Client: The target is human Hikeshi (HIKESHI): MFGCLVAGRLVQTAAQQVAEDKFVFDLPDYESINHVVVFMLGTIPFPEGMGGSVYFSYPDSNGMPVWQLLGFVTNGKPSAIFKISGLKSGEGSQHPFGAMNIVRTPSVAQIGISVELLDSMAQQTPVGNAAVSSVDSFTQFTQKMLDNFYNFASSFAVSQAQMTPSPSEMFIPANVVLKWYENFQRRLAQNPLFW

The starting minibinder is: SVLYLAEHGRQALEYVQYVYESAKKRLEQGDVEKALRALQMAYKWAKLALERAQELGLTELIEEAQELIQQIEELMEKIRESQ

Predicted complex (target, then binder):
């Protein structure tokens, strides 16, 4: 149902269900994390009139969880980028994960997703520095992700001198990957929200 | 790929199954109001999972979703009879 992505890490797609309407991802070594992406996998949408409130939880100096509302995901906005670098000493938010008060390992945080009525979500106020409201911040994250993809895909490129004729093999010329990358960068610079 | 979508579709049905079992447990504890809310959510999700499985032509997921819907409907009917 949900995915959680941190730059330079494998995507998480197996949220732990902790209640009928609540899902959790663990974030080990959270102090090295600046941004997190929460998104819907697209396999099952929210029921009509419902959405997801997204929370960040970290252990305080006593190892007790502090929860902060980051923002929302909905069928109309199925992905969001949240800045968490400034939240590691912030005030707690009112949250629905109250029974999850077990002392955790000091280096592990959590992303919590609570499935709620859209009307209830409209009454909630995210922490002021969590949502990525700047186009520059989103563009910067997207650019780093595209650079990572380009470097990865380019590592599989082969020259014509290295290719052996094989009717069952397919090859991607490296210039195709570069053209895709340049085209995507241009479109993103023209309209950072074209996606 | 079809395999990726089939695995994520099965995971979605596992979440519906979790909610169904949780509702049964709440009924055993006498918490009828929370059980009914949980079943109503599970029903909506199971219907959406069925629609997605039908769109993808995933026959095994269609059958699993239909079975879950039947179980949820039966349990909701039992609650109505006890009120």
């Amino acid at each position: 149902m949900f995915g959680c992505l941190v730059a330079g890490r494998l995507v998480q797609t197996a949220a732990q269900q902790v209640a009928e309407d609540k899902f959790v991802f663990d974030l080990p070594d959270y102090e090295s994390i600046n941004h997190v992406v929460v998104f819907m996998l697209g396999t099952i949408p929210f029921p009509e009139g419902m959405g997801g409130s997204v929370y960040f939880s970290y252990p305080d100096s006593n190892g007790m969880p502090v929860w902060q509302l980051l923002g929302f995901v909905t069928n109309g906005k199925p992905s969001a980028i949240f800045k968490i670098s400034g939240l590691k000493s912030g005030e707690g938010s009112q949250h629905p994960f109250g029974a999850m008060n077990i002392v955790r390992t000091p280096s592990v945080a959590q992303i919590g997703i609570s499935v709620e009525l859209l009307d209830s979500m409209a009454q909630q106020t995210p922490v002021g520095n969590a949502a990525v409201s700047s186009v520059d911040s989103f563009t910067q994250f997207t650019q780093k992700m595209l650079d990572n993809f380009y470097n990865f895909a380019s590592s599989f490129a082969v020259s014509q001198a290295q290719m052996t004729p094989s009717p069952s093999e397919m090859f991607i010329p490296a210039n195709v990957v570069l053209k895709w990358y340049e085209n995507f960068q241009r479109r993103l610079a023209q309209n950072p929200l074209f996606w | 790929s079809v395999l990726y979508l089939a695995e994520h579709g099965r995971q979605a049905l596992e979440y519906v199954q979790y909610v169904y079992e949780s509702a049964k447990k709440r009924l055993e504890q006498g918490d009828v109001e929370k059980a009914l809310r949980a079943l109503q959510m599970a029903y909506k999700w199971a219907k959406l999972a069925l629609e997605r499985a039908q769109e993808l032509g995933l026959t095994e997921l269609i059958e699993e979703a239909q079975e879950l819907i039947q179980q949820i409907e039966e349990l909701m009917e039992k609650i109505r009879e006890s009120q």

Consultant: Every structure and binding outcome here is a computed prediction, not a measurement.

Client: The binder's Tyr15, in helix 1, rests against target Met1, Gln17 and Phe23 and hydrogen-bonds to the Ala15 backbone. Is Tyr15→Phe likely to make the binder stickier?

Consultant: No, likely less sticky, so Tyr15 stays. The variant has no reliable docked position. Phenylalanine keeps the ring but lacks the hydroxyl, which suggests that the hydrogen bond matters.

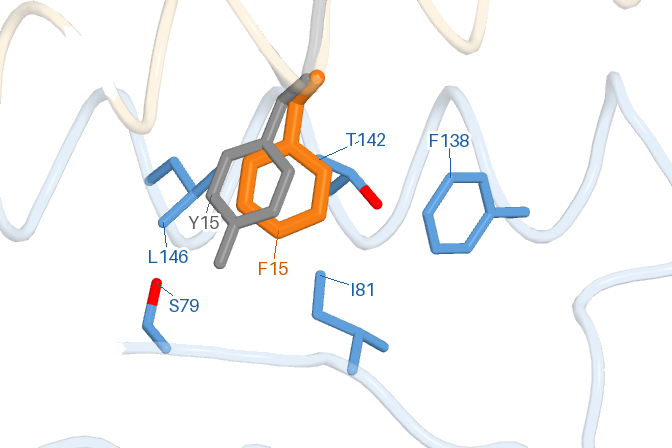
Tyr15→Phe, with the old binder overlaid on the new pose: old side chain gray, new one orange, and target Ser79, Ile81, Phe138, Thr142 and Leu146 blue. These views use one predicted model apiece and draw its polar contacts as dashes; some don't hold up in repeat predictions, and the text doesn't count them.

Client: The binder's Val19, in helix 1, touches target Glu20. Does Val19→Lys weaken or strengthen the grip?

Consultant: It weakens the predicted grip, and the binder's placement becomes uncertain. Lysine could in principle pair with glutamate, but a flexible, charged chain may be a poor substitute for valine's compact, nonpolar contact.

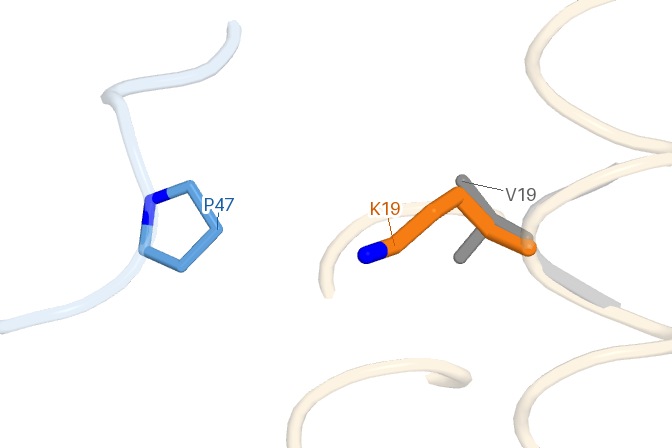
Val19→Lys, overlaid in the new pose, with target Pro47.

Client: At that same contact with target Glu20, is the Val19→His variant a poorer binder than the best design so far?

Consultant: Yes, it is predicted to be poorer, so valine remains. No dependable pose emerges, though a polar, flat ring plausibly fits this spot less well than a branched hydrocarbon.

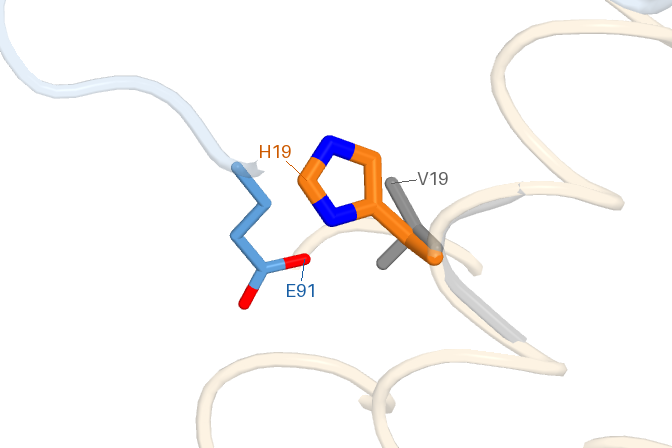
Val19→His, overlaid in the new pose, with target Glu91.

Client: I'm deciding whether to order Val19→Ile, again beside target Glu20. Does it bind better or worse?

Consultant: Much better in the prediction, making it the best design so far. Ile19 still lies against Glu20. Elsewhere, binder Gln11 gains a hydrogen bond to the target's Met1 backbone and binder Met41 reaches target Met50, while binder Trp45 loses touch with target Ile44. Isoleucine keeps valine's nonpolar branching and adds one carbon, which may seat the interface more snugly.

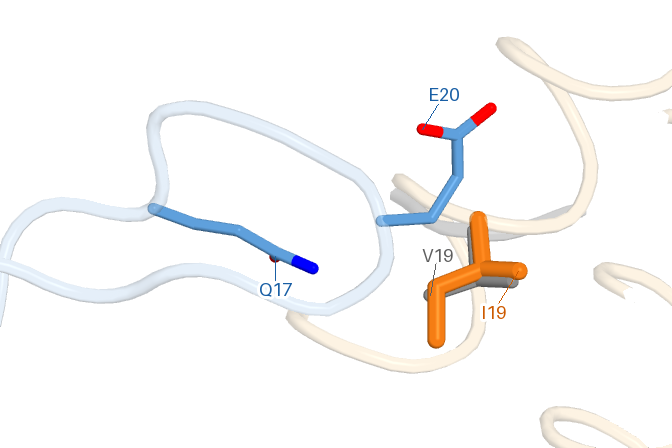
Val19→Ile, with target Gln17 and Glu20.

Client: The binder's Met41, in helix 2, now contacts target Asp21, Met50 and Val115. Is Met41→Tyr predicted to be the better binder?

Consultant: No, predicted far worse, and it is set aside. There is no trustworthy pose to inspect, but a rigid aromatic ring is probably too bulky for the space methionine occupies.

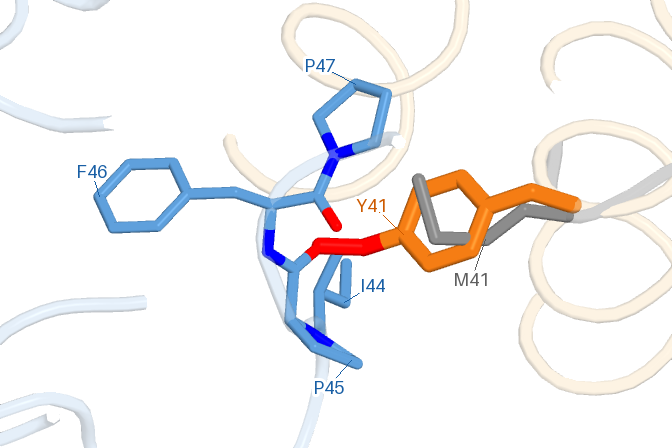
Met41→Tyr, overlaid in the new pose, with target Ile44, Pro45, Phe46 and Pro47.

Client: Arg52, in the binder's helix 2, leans on target Ile44. Is Arg52→Phe likely to make the binder stickier?

Consultant: No, likely much less sticky, so arginine stays. The variant cannot be placed with confidence. Arginine may suit this loop because its chain can bend along Ile44 while its charged tip stays in water.

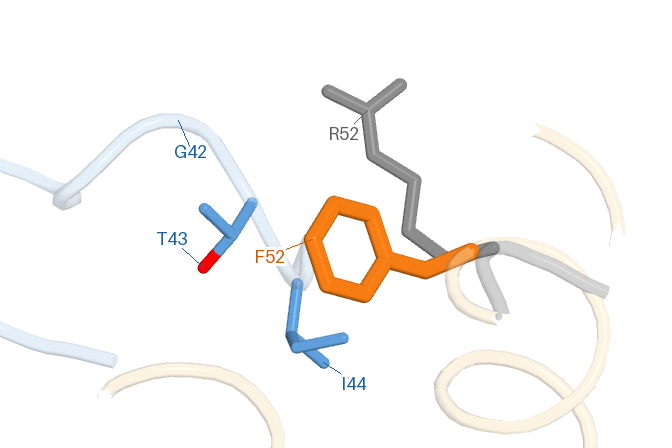
Arg52→Phe, with target Gly42, Thr43 and Ile44.

Client: Does Met41→Ile, at the binder's contact with target Asp21, Met50 and Val115, weaken or strengthen the grip?

Consultant: It weakens the modelled grip, so methionine is retained. Of those partners, Ile41 keeps only Met50. Binder Ala12 also loses target Ile44, although binder Leu3 and Tyr4 pick up target Met170 and Tyr150. Branching next to the backbone may be an awkward shape here.

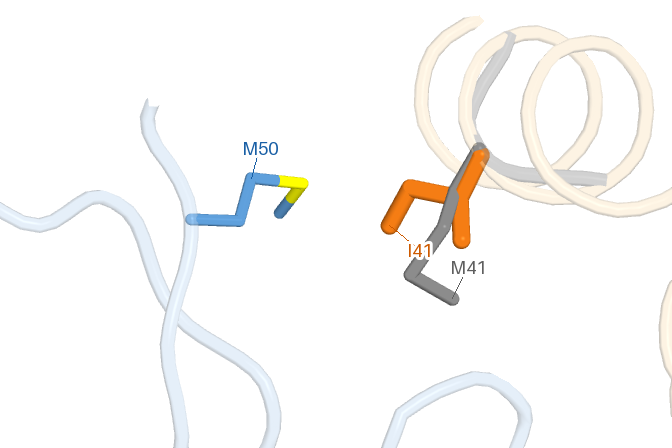
Met41→Ile, overlaid in the new pose, with target Met50.

Client: Met41→Leu replaces that same methionine. Is this variant a poorer binder than the best design so far?

Consultant: No, it is predicted to be better, and it is carried forward alongside Ile19. Binder Leu41 touches target Asp21 and Met50, though not Val115. The contacts alone don't explain the gain. Leucine branches farther out than isoleucine and is less flexible than methionine, so it may fit while giving up less freedom of motion.

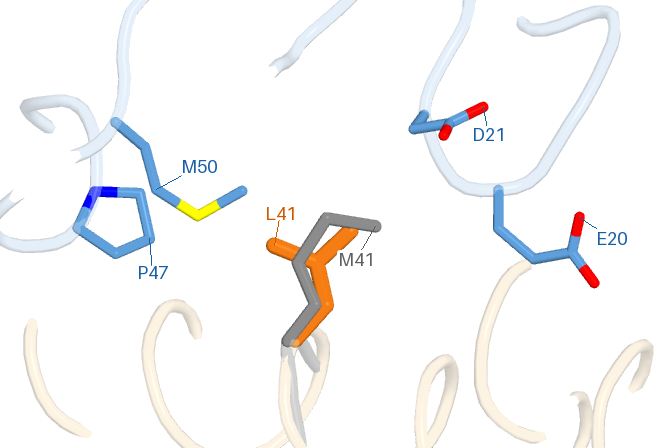
Met41→Leu, overlaid in the new pose, with target Glu20, Asp21, Pro47 and Met50.

Client: I'm considering Leu41→Asp, where the binder meets target Asp21 and Met50. Does it bind better or worse?

Consultant: Far worse; predicted binding drops sharply, and leucine stays. The pose is unreliable, but aspartate would presumably sacrifice nonpolar contact with Met50 and bring a negative charge close to Asp21.

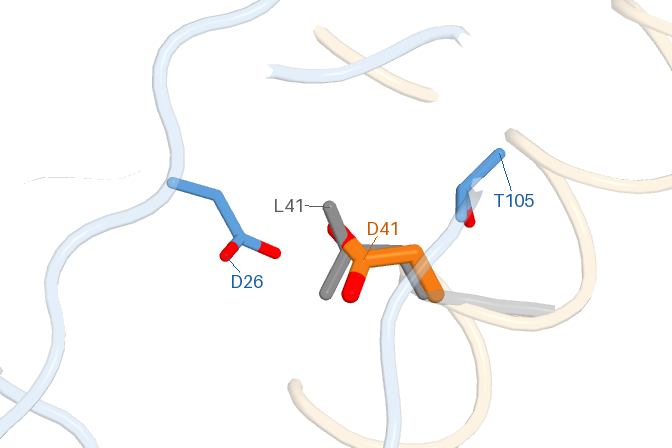
Leu41→Asp, overlaid in the new pose, with target Asp26 and Thr105.

Client: The binder's Arg26, in helix 1, forms a salt bridge with target Glu20. Is Arg26→Tyr predicted to be the better binder?

Consultant: No, predicted worse, so Arg26 is kept. Tyr26 touches and hydrogen-bonds to Glu20, but binder Ser22 loses both its hydrogen bond and its packing there. Binder Val2 gains contacts with target Glu169 and Met170, which apparently fail to compensate. Glu20 seems to prefer a positively charged partner at this position.

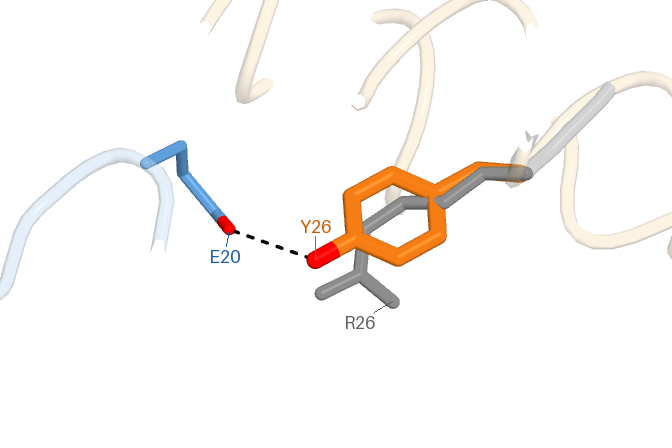
Arg26→Tyr, overlaid in the new pose, with target Glu20.

Client: Gly9, in the binder's helix 1, only grazes target Thr43. Is Gly9→Val likely to make the binder stickier?

Consultant: Yes, likely stickier, and it joins Ile19 and Leu41 in the best design so far. Val9 merely brushes target Thr43 and Ile44, but binder Leu5 now settles against Thr43 and binder His8 hydrogen-bonds to it. The benefit may be indirect: replacing flexible glycine could steady the helix and position its neighbors.

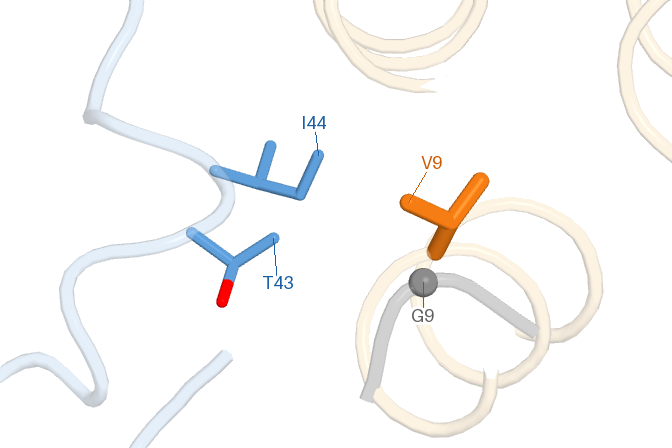
Gly9→Val, with target Thr43 and Ile44.

Client: Binder Leu41 still sits against target Asp21 and Met50. Does Leu41→Asn weaken or strengthen the grip?

Consultant: It greatly weakens the computed grip, and is not kept. Asn41 hardly reaches Met50. Binder Trp45 loses target Phe23 and its hydrogen bond to the Pro45 backbone, and binder Ala12 loses target Ile44, while new contacts appear at binder Ser1 and Tyr4. Since neutral asparagine also fares badly, the position probably needs nonpolar bulk, beyond simply avoiding negative charge.

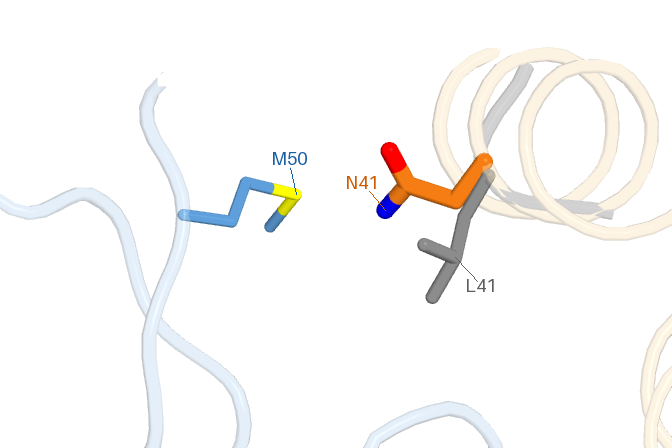
Leu41→Asn, overlaid in the new pose, with target Met50.

Client: The binder's His8, in helix 1, contacts the target's Leu41 and Thr43, hydrogen-bonding to the latter. Is His8→Tyr a poorer binder than the best design so far?

Consultant: No, it is predicted to be equivalent, so His8 stays. Tyr8 keeps both contacts and adds target Thr13, but lacks the hydrogen bond. Binder Tyr4 also meets target Phe149. The extra packing may roughly offset the lost bond.

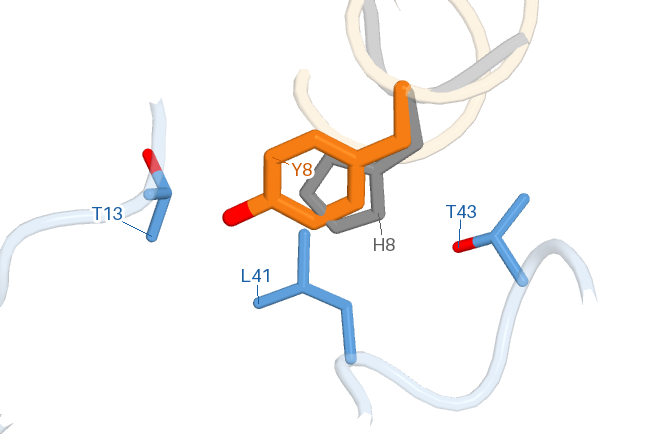
His8→Tyr, with target Thr13, Leu41 and Thr43.

Client: Glu14, in the binder's helix 1, just skims target Gln17. If I order Glu14→Gln, should I expect better or worse binding?

Consultant: Neither; expected binding is about the same, and Glu14 remains. Gln14 is similarly peripheral, which probably explains why removing the charge matters little. Binder Tyr4 gains contacts with target Phe156, Ser159 and Phe171, while binder Leu5 loses target Thr43.

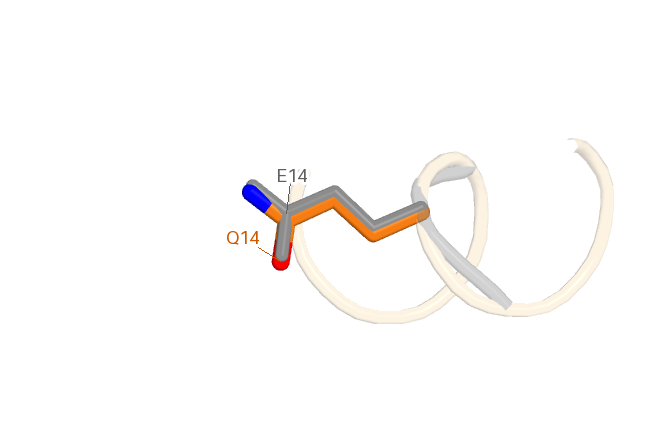
Glu14→Gln, overlaid in the new pose, with no target residue near enough to draw.

Client: Which design comes out best overall?

Consultant: The one combining Gly9→Val, Val19→Ile and Met41→Leu. It is predicted to bind far better than the start, with a confidently modelled interface. Its sequence is: SVLYLAEHVRQALEYVQYIYESAKKRLEQGDVEKALRALQLAYKWAKLALERAQELGLTELIEEAQELIQQIEELMEKIRESQ

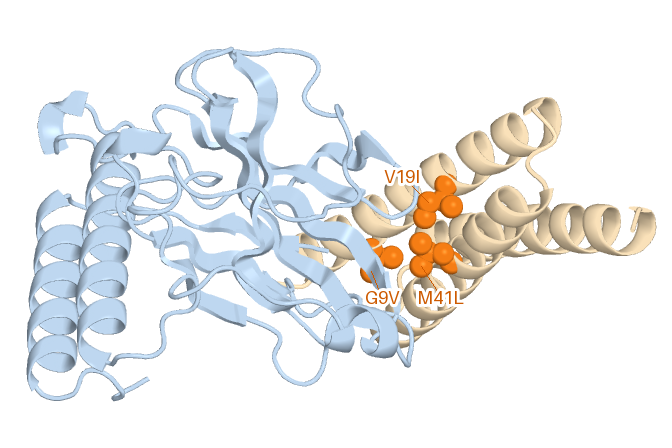
The whole final complex, with the target pale blue, the binder pale orange, and binder Val9, Ile19 and Leu41 as orange spheres.

Client: What does this target want from a binder?

Consultant: The predictions favor an aromatic center, with binder Tyr15 and Trp45 both lying against target Met1 and Phe23 and hydrogen-bonding to the target's backbone. Tyr15 appears to need its hydroxyl; Trp45's role is inferred from contacts alone.

Around target Glu20, they favor nonpolar isoleucine at binder position 19, a hydrogen bond from Ser22 and a salt bridge from Arg26. Against target Asp21 and Met50, they favor leucine at binder position 41. Along the target's Thr43–Ile44 loop, they favor binder Val9 over glycine, together with Arg52. Binder position 8 accepts histidine or tyrosine, and position 14 glutamate or glutamine.

In the binder, they argue against lysine or histidine at 19, tyrosine at 26, phenylalanine at 15 or 52, and isoleucine at 41, where tyrosine, aspartate and asparagine look especially costly.